Our target is the ribonuclease P protein component from Bacillota.

Target sequence: MFELPRRRMLKRRNDFQRVYRKGRSLANRYFVLYVFESEELAGRVGFAAGKKLGCAVKRNRVKRLLRESYRLHQQELRPGVALLLVGRQAMLDVKCPVVEKAFISLGRKAGIFKKD

Starting nanobody: EVQLLESGGGEVQPGGSLRLSCAASGFTVEYYDMSWYRQAPGKQREWVSIILLEDFTFYAESVKGRFTISRDNAKNTLYLQMSSLRAEDTAVYYCARRAAGYGGWSPGAMDYWGQGTLVTVKP

Predicted structure:
Amino acid sequence: MFELPRRRMLKRRNDFQRVYRKGRSLANRYFVLYVFESEELAGRVGFAAGKKLGCAVKRNRVKRLLRESYRLHQQELRPGVALLLVGRQAMLDVKCPVVEKAFISLGRKAGIFKKD
Amino acid sequence: EVQLLESGGGEVQPGGSLRLSCAASGFTVEYYDMSWYRQAPGKQREWVSIILLEDFTFYAESVKGRFTISRDNAKNTLYLQMSSLRAEDTAVYYCARRAAGYGGWSPGAMDYWGQGTLVTVKP
Repeated sequence: MFELPRRRMLKRRNDFQRVYRKGRSLANRYFVLYVFESEELAGRVGFAAGKKLGCAVKRNRVKRLLRESYRLHQQELRPGVALLLVGRQAMLDVKCPVVEKAFISLGRKAGIFKKD
Repeated sequence: EVQLLESGGGEVQPGGSLRLSCAASGFTVEYYDMSWYRQAPGKQREWVSIILLEDFTFYAESVKGRFTISRDNAKNTLYLQMSSLRAEDTAVYYCARRAAGYGGWSPGAMDYWGQGTLVTVKP
């Protein structure tokens, strides 16, 4: 199933801050991945794009690319983690297949996928 | 060689303001999470503020609303604007770079530190 309902989103500022503060971070050229081991927030995901990426249209495109990459692979994720994906400037110049490949690669390094 | 050099410390009256600077060399400050810590005499080093990639900022509760972290990527410099200073803000202030792949804002997550700059708020 590839639907990503709103209840699975990180919504509260305090929950974002917990992931930023306590989560481990890994990055590639395209985005930063925060991983927070938490039963309370397990299965939750957040997407962010900073103001320096440009206008709202550009920021929303970046978040949409990250969301789509996550949505397509969410069934492969192990339980017990909350994720936050933060887009970087290089994402302004790429399309969904590049971001998806980068997500799989960085997710493997971060250990967020099921082992089998 | 990675180096961090703090400046801007000094003596100030309660309610006063100071701006601390941290000049970075050997790396590009824009691509790292950068932080400020402080250590009062006889106490453990405590986290003050952090600026993350894409300029998201966070503050310790004790300084929220009074301190502002920022960076000037053209000058490769991190700043801490301090206002409404209190006696309890007296400490040596350090800038630090968070190591990639580490979690948390503890001192152990930082791979490089400056030598510190002393801020004294008079009683």

Every structure and binding outcome here comes from computation, and none has been measured.

## Candidate 1: F58L/A100T

We begin with F58L/A100T, numbering sequentially along each chain. The binder's F58, in CDR2, rests against target Q17 and Y20, while A100, in CDR3, just grazes target S25. This variant probably binds worse, according to the prediction. It has no reliable pose to inspect, and we cannot divide the blame between the changes. The starting design remains the parent, the best so far, on which we build.

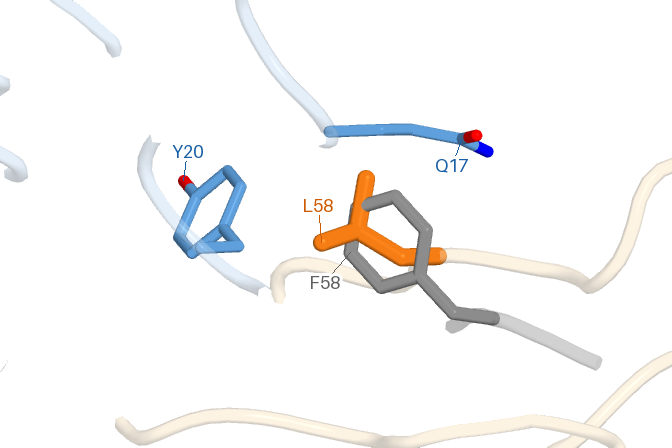
F58L beside target Q17 and Y20, with the old side chain gray, the new one orange and target residues blue. Dashes in these pictures mark polar contacts in a single prediction; the description keeps to bonds found in a majority of the models.

## Candidate 2: L52W

L52, in CDR2, lies against Y20 on a target helix. Following L52W, predicted binding is reduced. The binder cannot be placed with confidence, but tryptophan may simply be too bulky for the space leucine occupies.

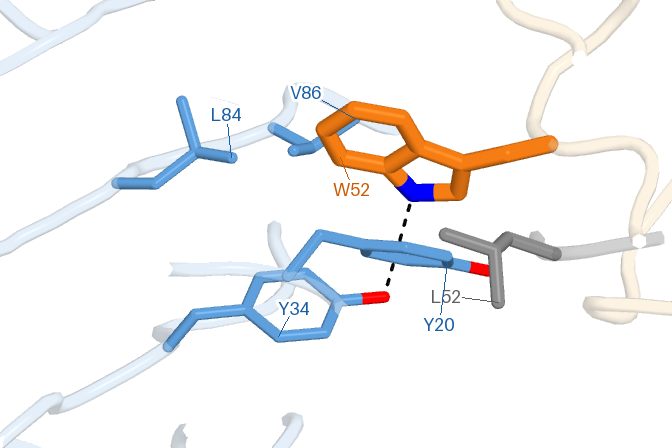
L52W with target Y20, Y34, L84 and V86.

## Candidate 3: L52M/F56Y

Now take L52M/F56Y. Both original CDR2 residues touch target Y20, and F56 also meets target G50 and V86. The pair is predicted to weaken binding, and the pose is uncertain. Methionine's flexibility or the cost of burying a tyrosine hydroxyl could be responsible, but we cannot separate them.

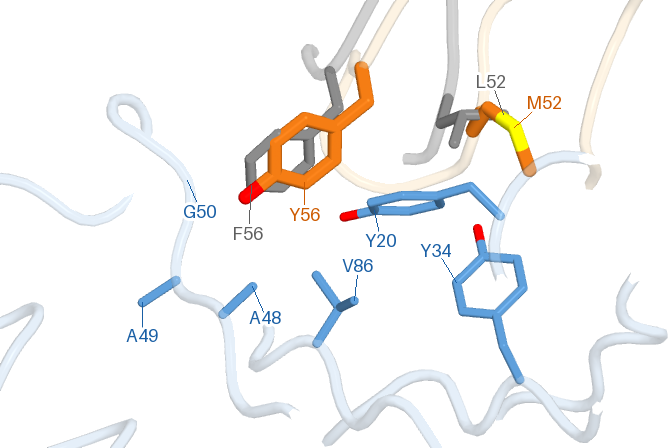
L52M/F56Y with target Y20, Y34, G50 and V86 among the surrounding residues.

## Candidate 4: F58H

F58H replaces the ring that sits against target Q17 and Y20. With this change, the binder is expected to bind less readily. No dependable pose emerges, though we might infer that a smaller, more polar ring is a poor substitute for phenylalanine.

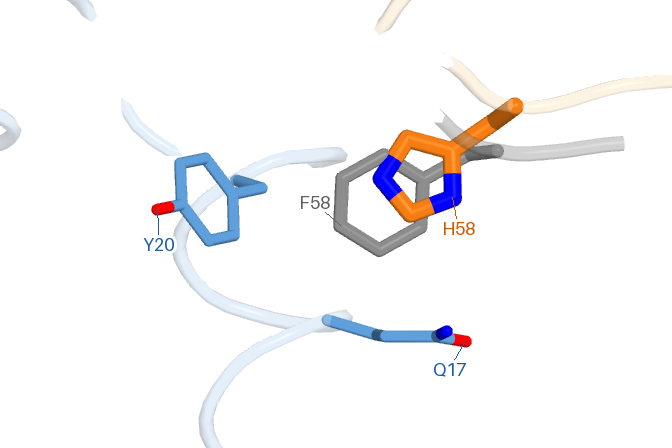
F58H next to target Q17 and Y20.

## Candidate 5: R98Y

R98, in CDR3, lightly brushes target Y20, G23, S25 and Y34. The R98Y variant is predicted to bind worse than the parent. Its placement is unresolved, and arginine's faint contacts do little to explain the loss.

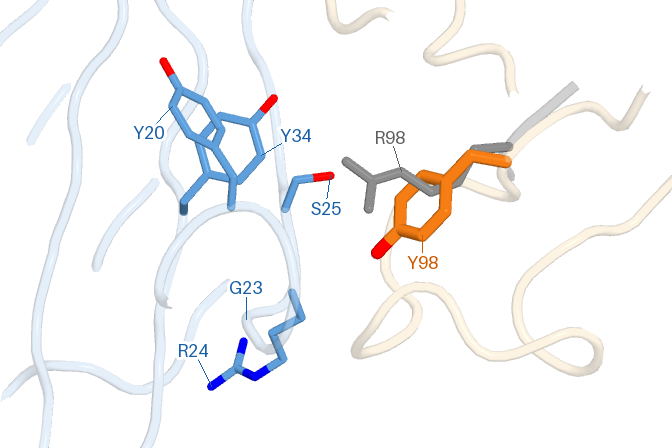
R98Y among target Y20, G23, R24, S25 and Y34.

## Candidate 6: E54L

E54, in CDR2, leans on the target's strand residue V86 and loop residue R88. After E54L, modelled binding is reduced, with no trustworthy pose. Leucine could suit a valine neighbour, but it gives up a negative charge that plausibly complements the arginine.

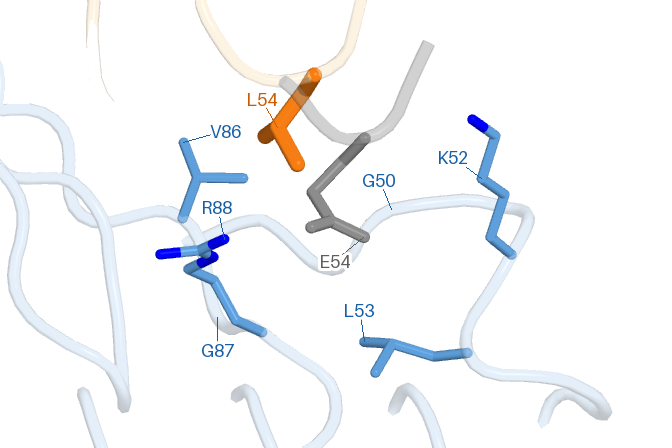
E54L with target G50, K52, L53, V86, G87 and R88.

## Candidate 7: F58Q/W105D

Here the binder's F58 contacts target Q17 and Y20, and W105, in CDR3, covers target Y20 and R21. F58Q/W105D weakens predicted binding and leaves the pose in doubt. Removing so much aromatic surface from this helix is a likely cause, although neither change is isolated.

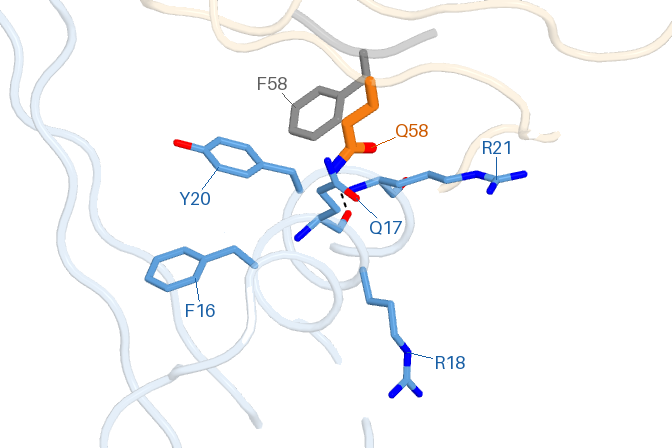
F58Q with target F16, Q17, R18, Y20 and R21.

## Candidate 8: Y31D

Y31, in CDR1, makes only glancing contact with target R88. Carrying Y31D, the binder is predicted to bind far more readily, and this becomes the parent.

The aspartate also only skims R88, while elsewhere the binder's W105 gains a hydrogen bond to the backbone of target Y20. A negative charge near arginine may help, since electrostatic attraction needs no close contact, but the local contacts hardly account for so large a gain.

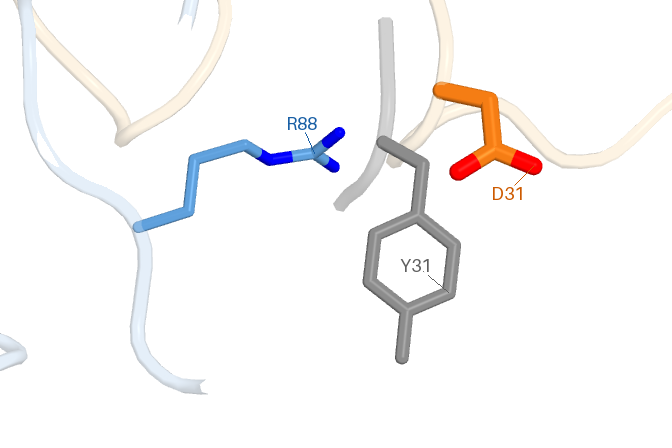
Y31D near target R88.

## Candidate 9: G101L

G101, in CDR3, forms a backbone-to-backbone hydrogen bond with S25 on a target strand. The G101L variant probably binds worse, by the prediction. The bond survives and leucine reaches target L26, but the salt bridge from binder E30 to target K52 disappears. Perhaps the loop prefers glycine's backbone freedom to extra packing.

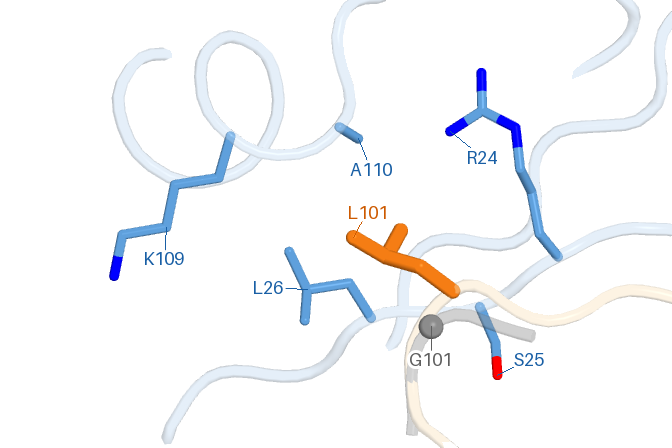
G101L with target R24, S25, L26, K109 and A110.

## Candidate 10: F58L

We return to F58, which lies against target Q17 and Y20. Following F58L alone, on the Y31D parent, predicted binding is greatly reduced, and no convincing pose is found. Leucine is hydrophobic and histidine aromatic, yet both fall short, suggesting that this spot favors a ring that is both broad and nonpolar.

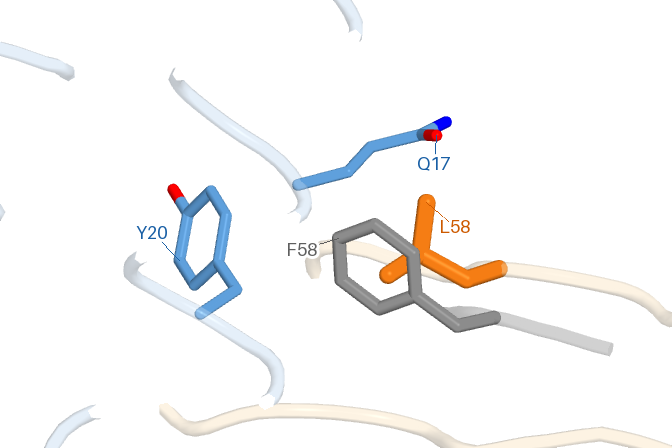
F58L alongside target Q17 and Y20.

## Candidate 11: G101Q

G101Q puts a polar side chain where the binder's glycine pairs with the backbone of target S25. The change weakens computed binding. Like leucine, glutamine keeps the hydrogen bond and touches target L26, but this time no salt bridge is lost. The shared problem is therefore more likely the loss of glycine itself.

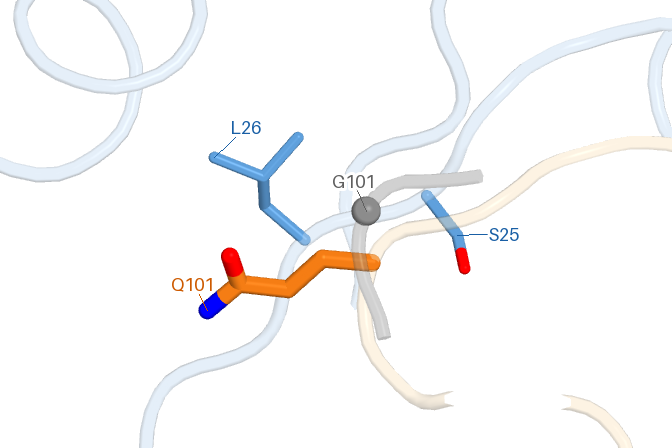
G101Q beside target S25 and L26.

## Candidate 12: E54D

In this parent, E54 rests on target V86 and R88 and forms a salt bridge with the latter. With E54D, the binder is expected to bind less readily.

Aspartate keeps V86 and hydrogen-bonds to target Y20, but lets go of R88. Binder F56 also loses target G50 and V86, and W105 loses its hydrogen bond to Y20. Taken with E54L, this suggests that both glutamate's charge and its reach matter.

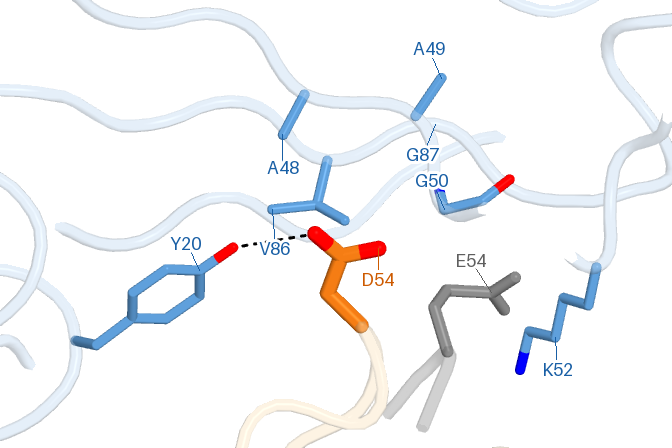
E54D with nearby target residues including Y20, G50, K52 and V86.

## Candidate 13: A99G

A99, in CDR3, has no consistent contact with the target. The A99G variant is predicted to bind better, so it joins Y31D in the parent. Glycine makes no lasting contact either, so the interface offers no explanation. It may let the loop settle more easily into its bound shape.

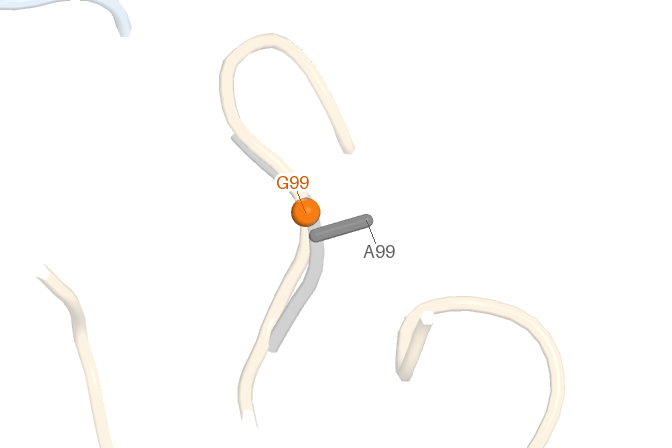
A99G, with no target residue close enough to draw.

## Candidate 14: D33H

D33, in CDR1, sits at the edge of contact with target S25 and Y34. Following D33H, predicted binding is essentially unaltered, and we keep the parent.

Histidine hydrogen-bonds to S25, binder L53 gains contact with target R88, and binder E54 touches and hydrogen-bonds to Y34. However, E54 loses its packing and salt bridge with R88, and binder E30 loses its bridge to target K52. The gains and losses may cancel.

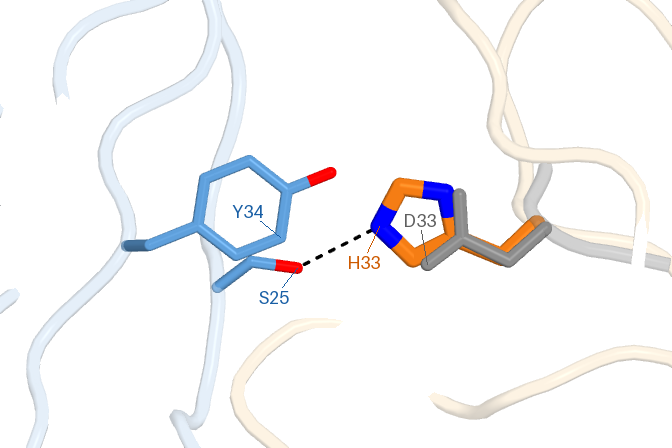
D33H beside target S25 and Y34.

## Candidate 15: V29F/W105F

V29, in CDR1, has no stable target contact, whereas W105 lies against target Y20 and R21 and hydrogen-bonds to Y20's backbone. V29F/W105F improves predicted binding, and both changes enter the parent.

F29 still makes no stable contact, and F105 retains only R21. Elsewhere, binder L52 picks up target Y34, binder F58 picks up R21, and binder E30 trades its salt bridge with target K52 for a backbone hydrogen bond with target R88. The binder may be seating itself more favorably, but we cannot credit either change alone.

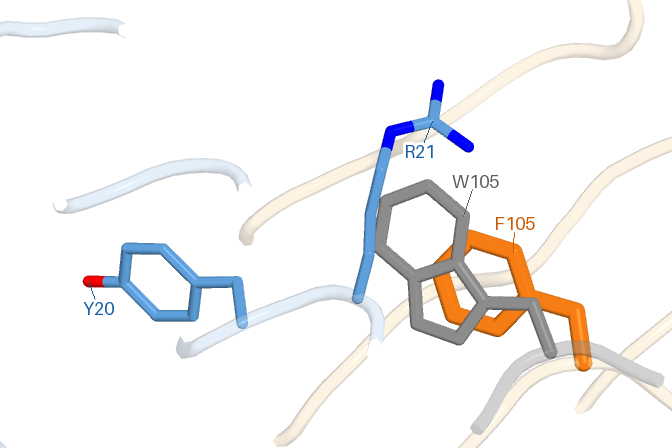
W105F with target Y20 and R21.

## Candidate 16: L52I

L52 now lies against target Y20 and Y34. Given L52I, the binder is predicted to bind far less readily.

Isoleucine touches both tyrosines, but binder E54 loses target V86 and its salt bridge with target R88. Binder E30 swaps its backbone hydrogen bond with R88 for a salt bridge, and binder R98 gains a hydrogen bond to Y20's backbone. Branching closer to the backbone may shift CDR2. Together with L52W, this points to a need for leucine's particular shape.

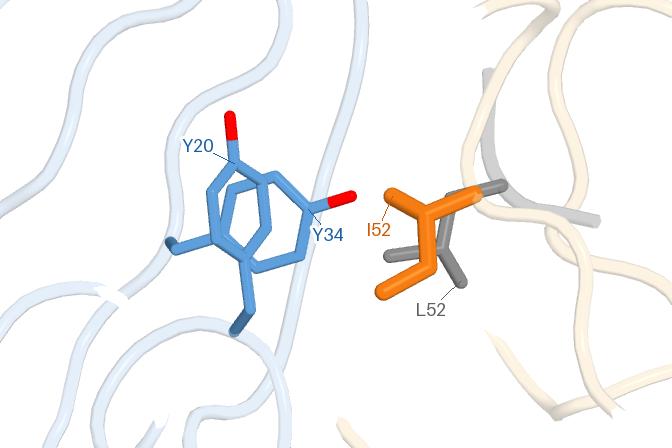
L52I with target Y20 and Y34.

## Candidate 17: D33H

We try D33H on the current parent, where D33 only brushes target S25. This variant probably binds better, the prediction says, and it becomes the parent.

Histidine again hydrogen-bonds to S25, and now binder R98 does too. This time no salt bridge is lost, which may be why a change that was neutral before V29F/W105F helps afterwards.

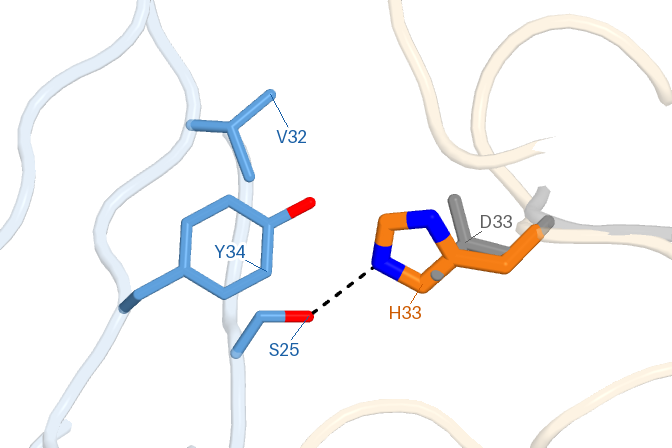
D33H with target S25, V32 and Y34.

## What this target wants

The best design overall carries V29F/Y31D/D33H/A99G/W105F. It is predicted to bind far better than the start, with a confidently modelled interface.

Final sequence: EVQLLESGGGEVQPGGSLRLSCAASGFTFEDYHMSWYRQAPGKQREWVSIILLEDFTFYAESVKGRFTISRDNAKNTLYLQMSSLRAEDTAVYYCARRGAGYGGFSPGAMDYWGQGTLVTVKP

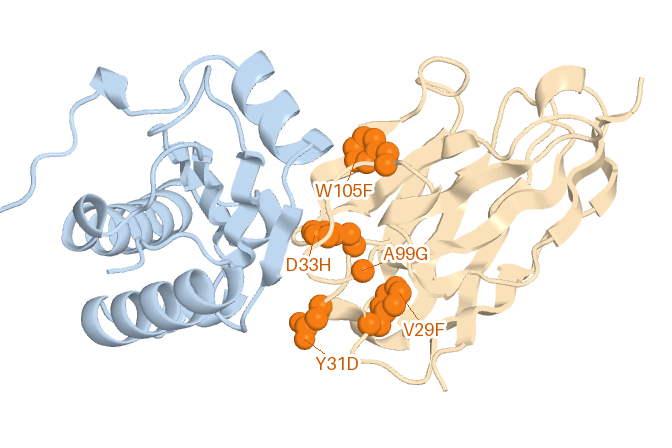
The whole final complex, with the target pale blue, the binder pale orange and side chains that differ from the start as orange spheres.

So what do the predictions favor? First, a closely fitted nonpolar patch in CDR2, centred on target Y20. Binder L52, F56 and F58 all touch that tyrosine, and extend respectively to target Y34, to V86, and to Q17 and R21. The evidence is clearest for leucine at 52 and phenylalanine at 58. Nearby, binder L53 meets target V32 and binder F105 meets R21.

Second, they favor acidic side chains facing the target's basic ones. In the final model, binder D31 and E54 form salt bridges with target R88, and binder D55 forms one with target K52. Position 54 appears to need glutamate's full length.

Third, they favor hydrogen bonds around target S25, supplied by binder H33 and R98 and by the backbones of G101 and Y102, while binder G104 pairs with the backbone of target R21. Glycine is preferred at binder positions 99 and 101, perhaps for the freedom it gives CDR3.

The predictions argue against bulkier or differently branched residues at 52, leucine or polar residues at 58, a shorter or uncharged residue at 54, tyrosine at 98, and large side chains at 101. Against this target, even a conservative swap can be costly, and an added contact is best judged by what happens to the rest of the interface.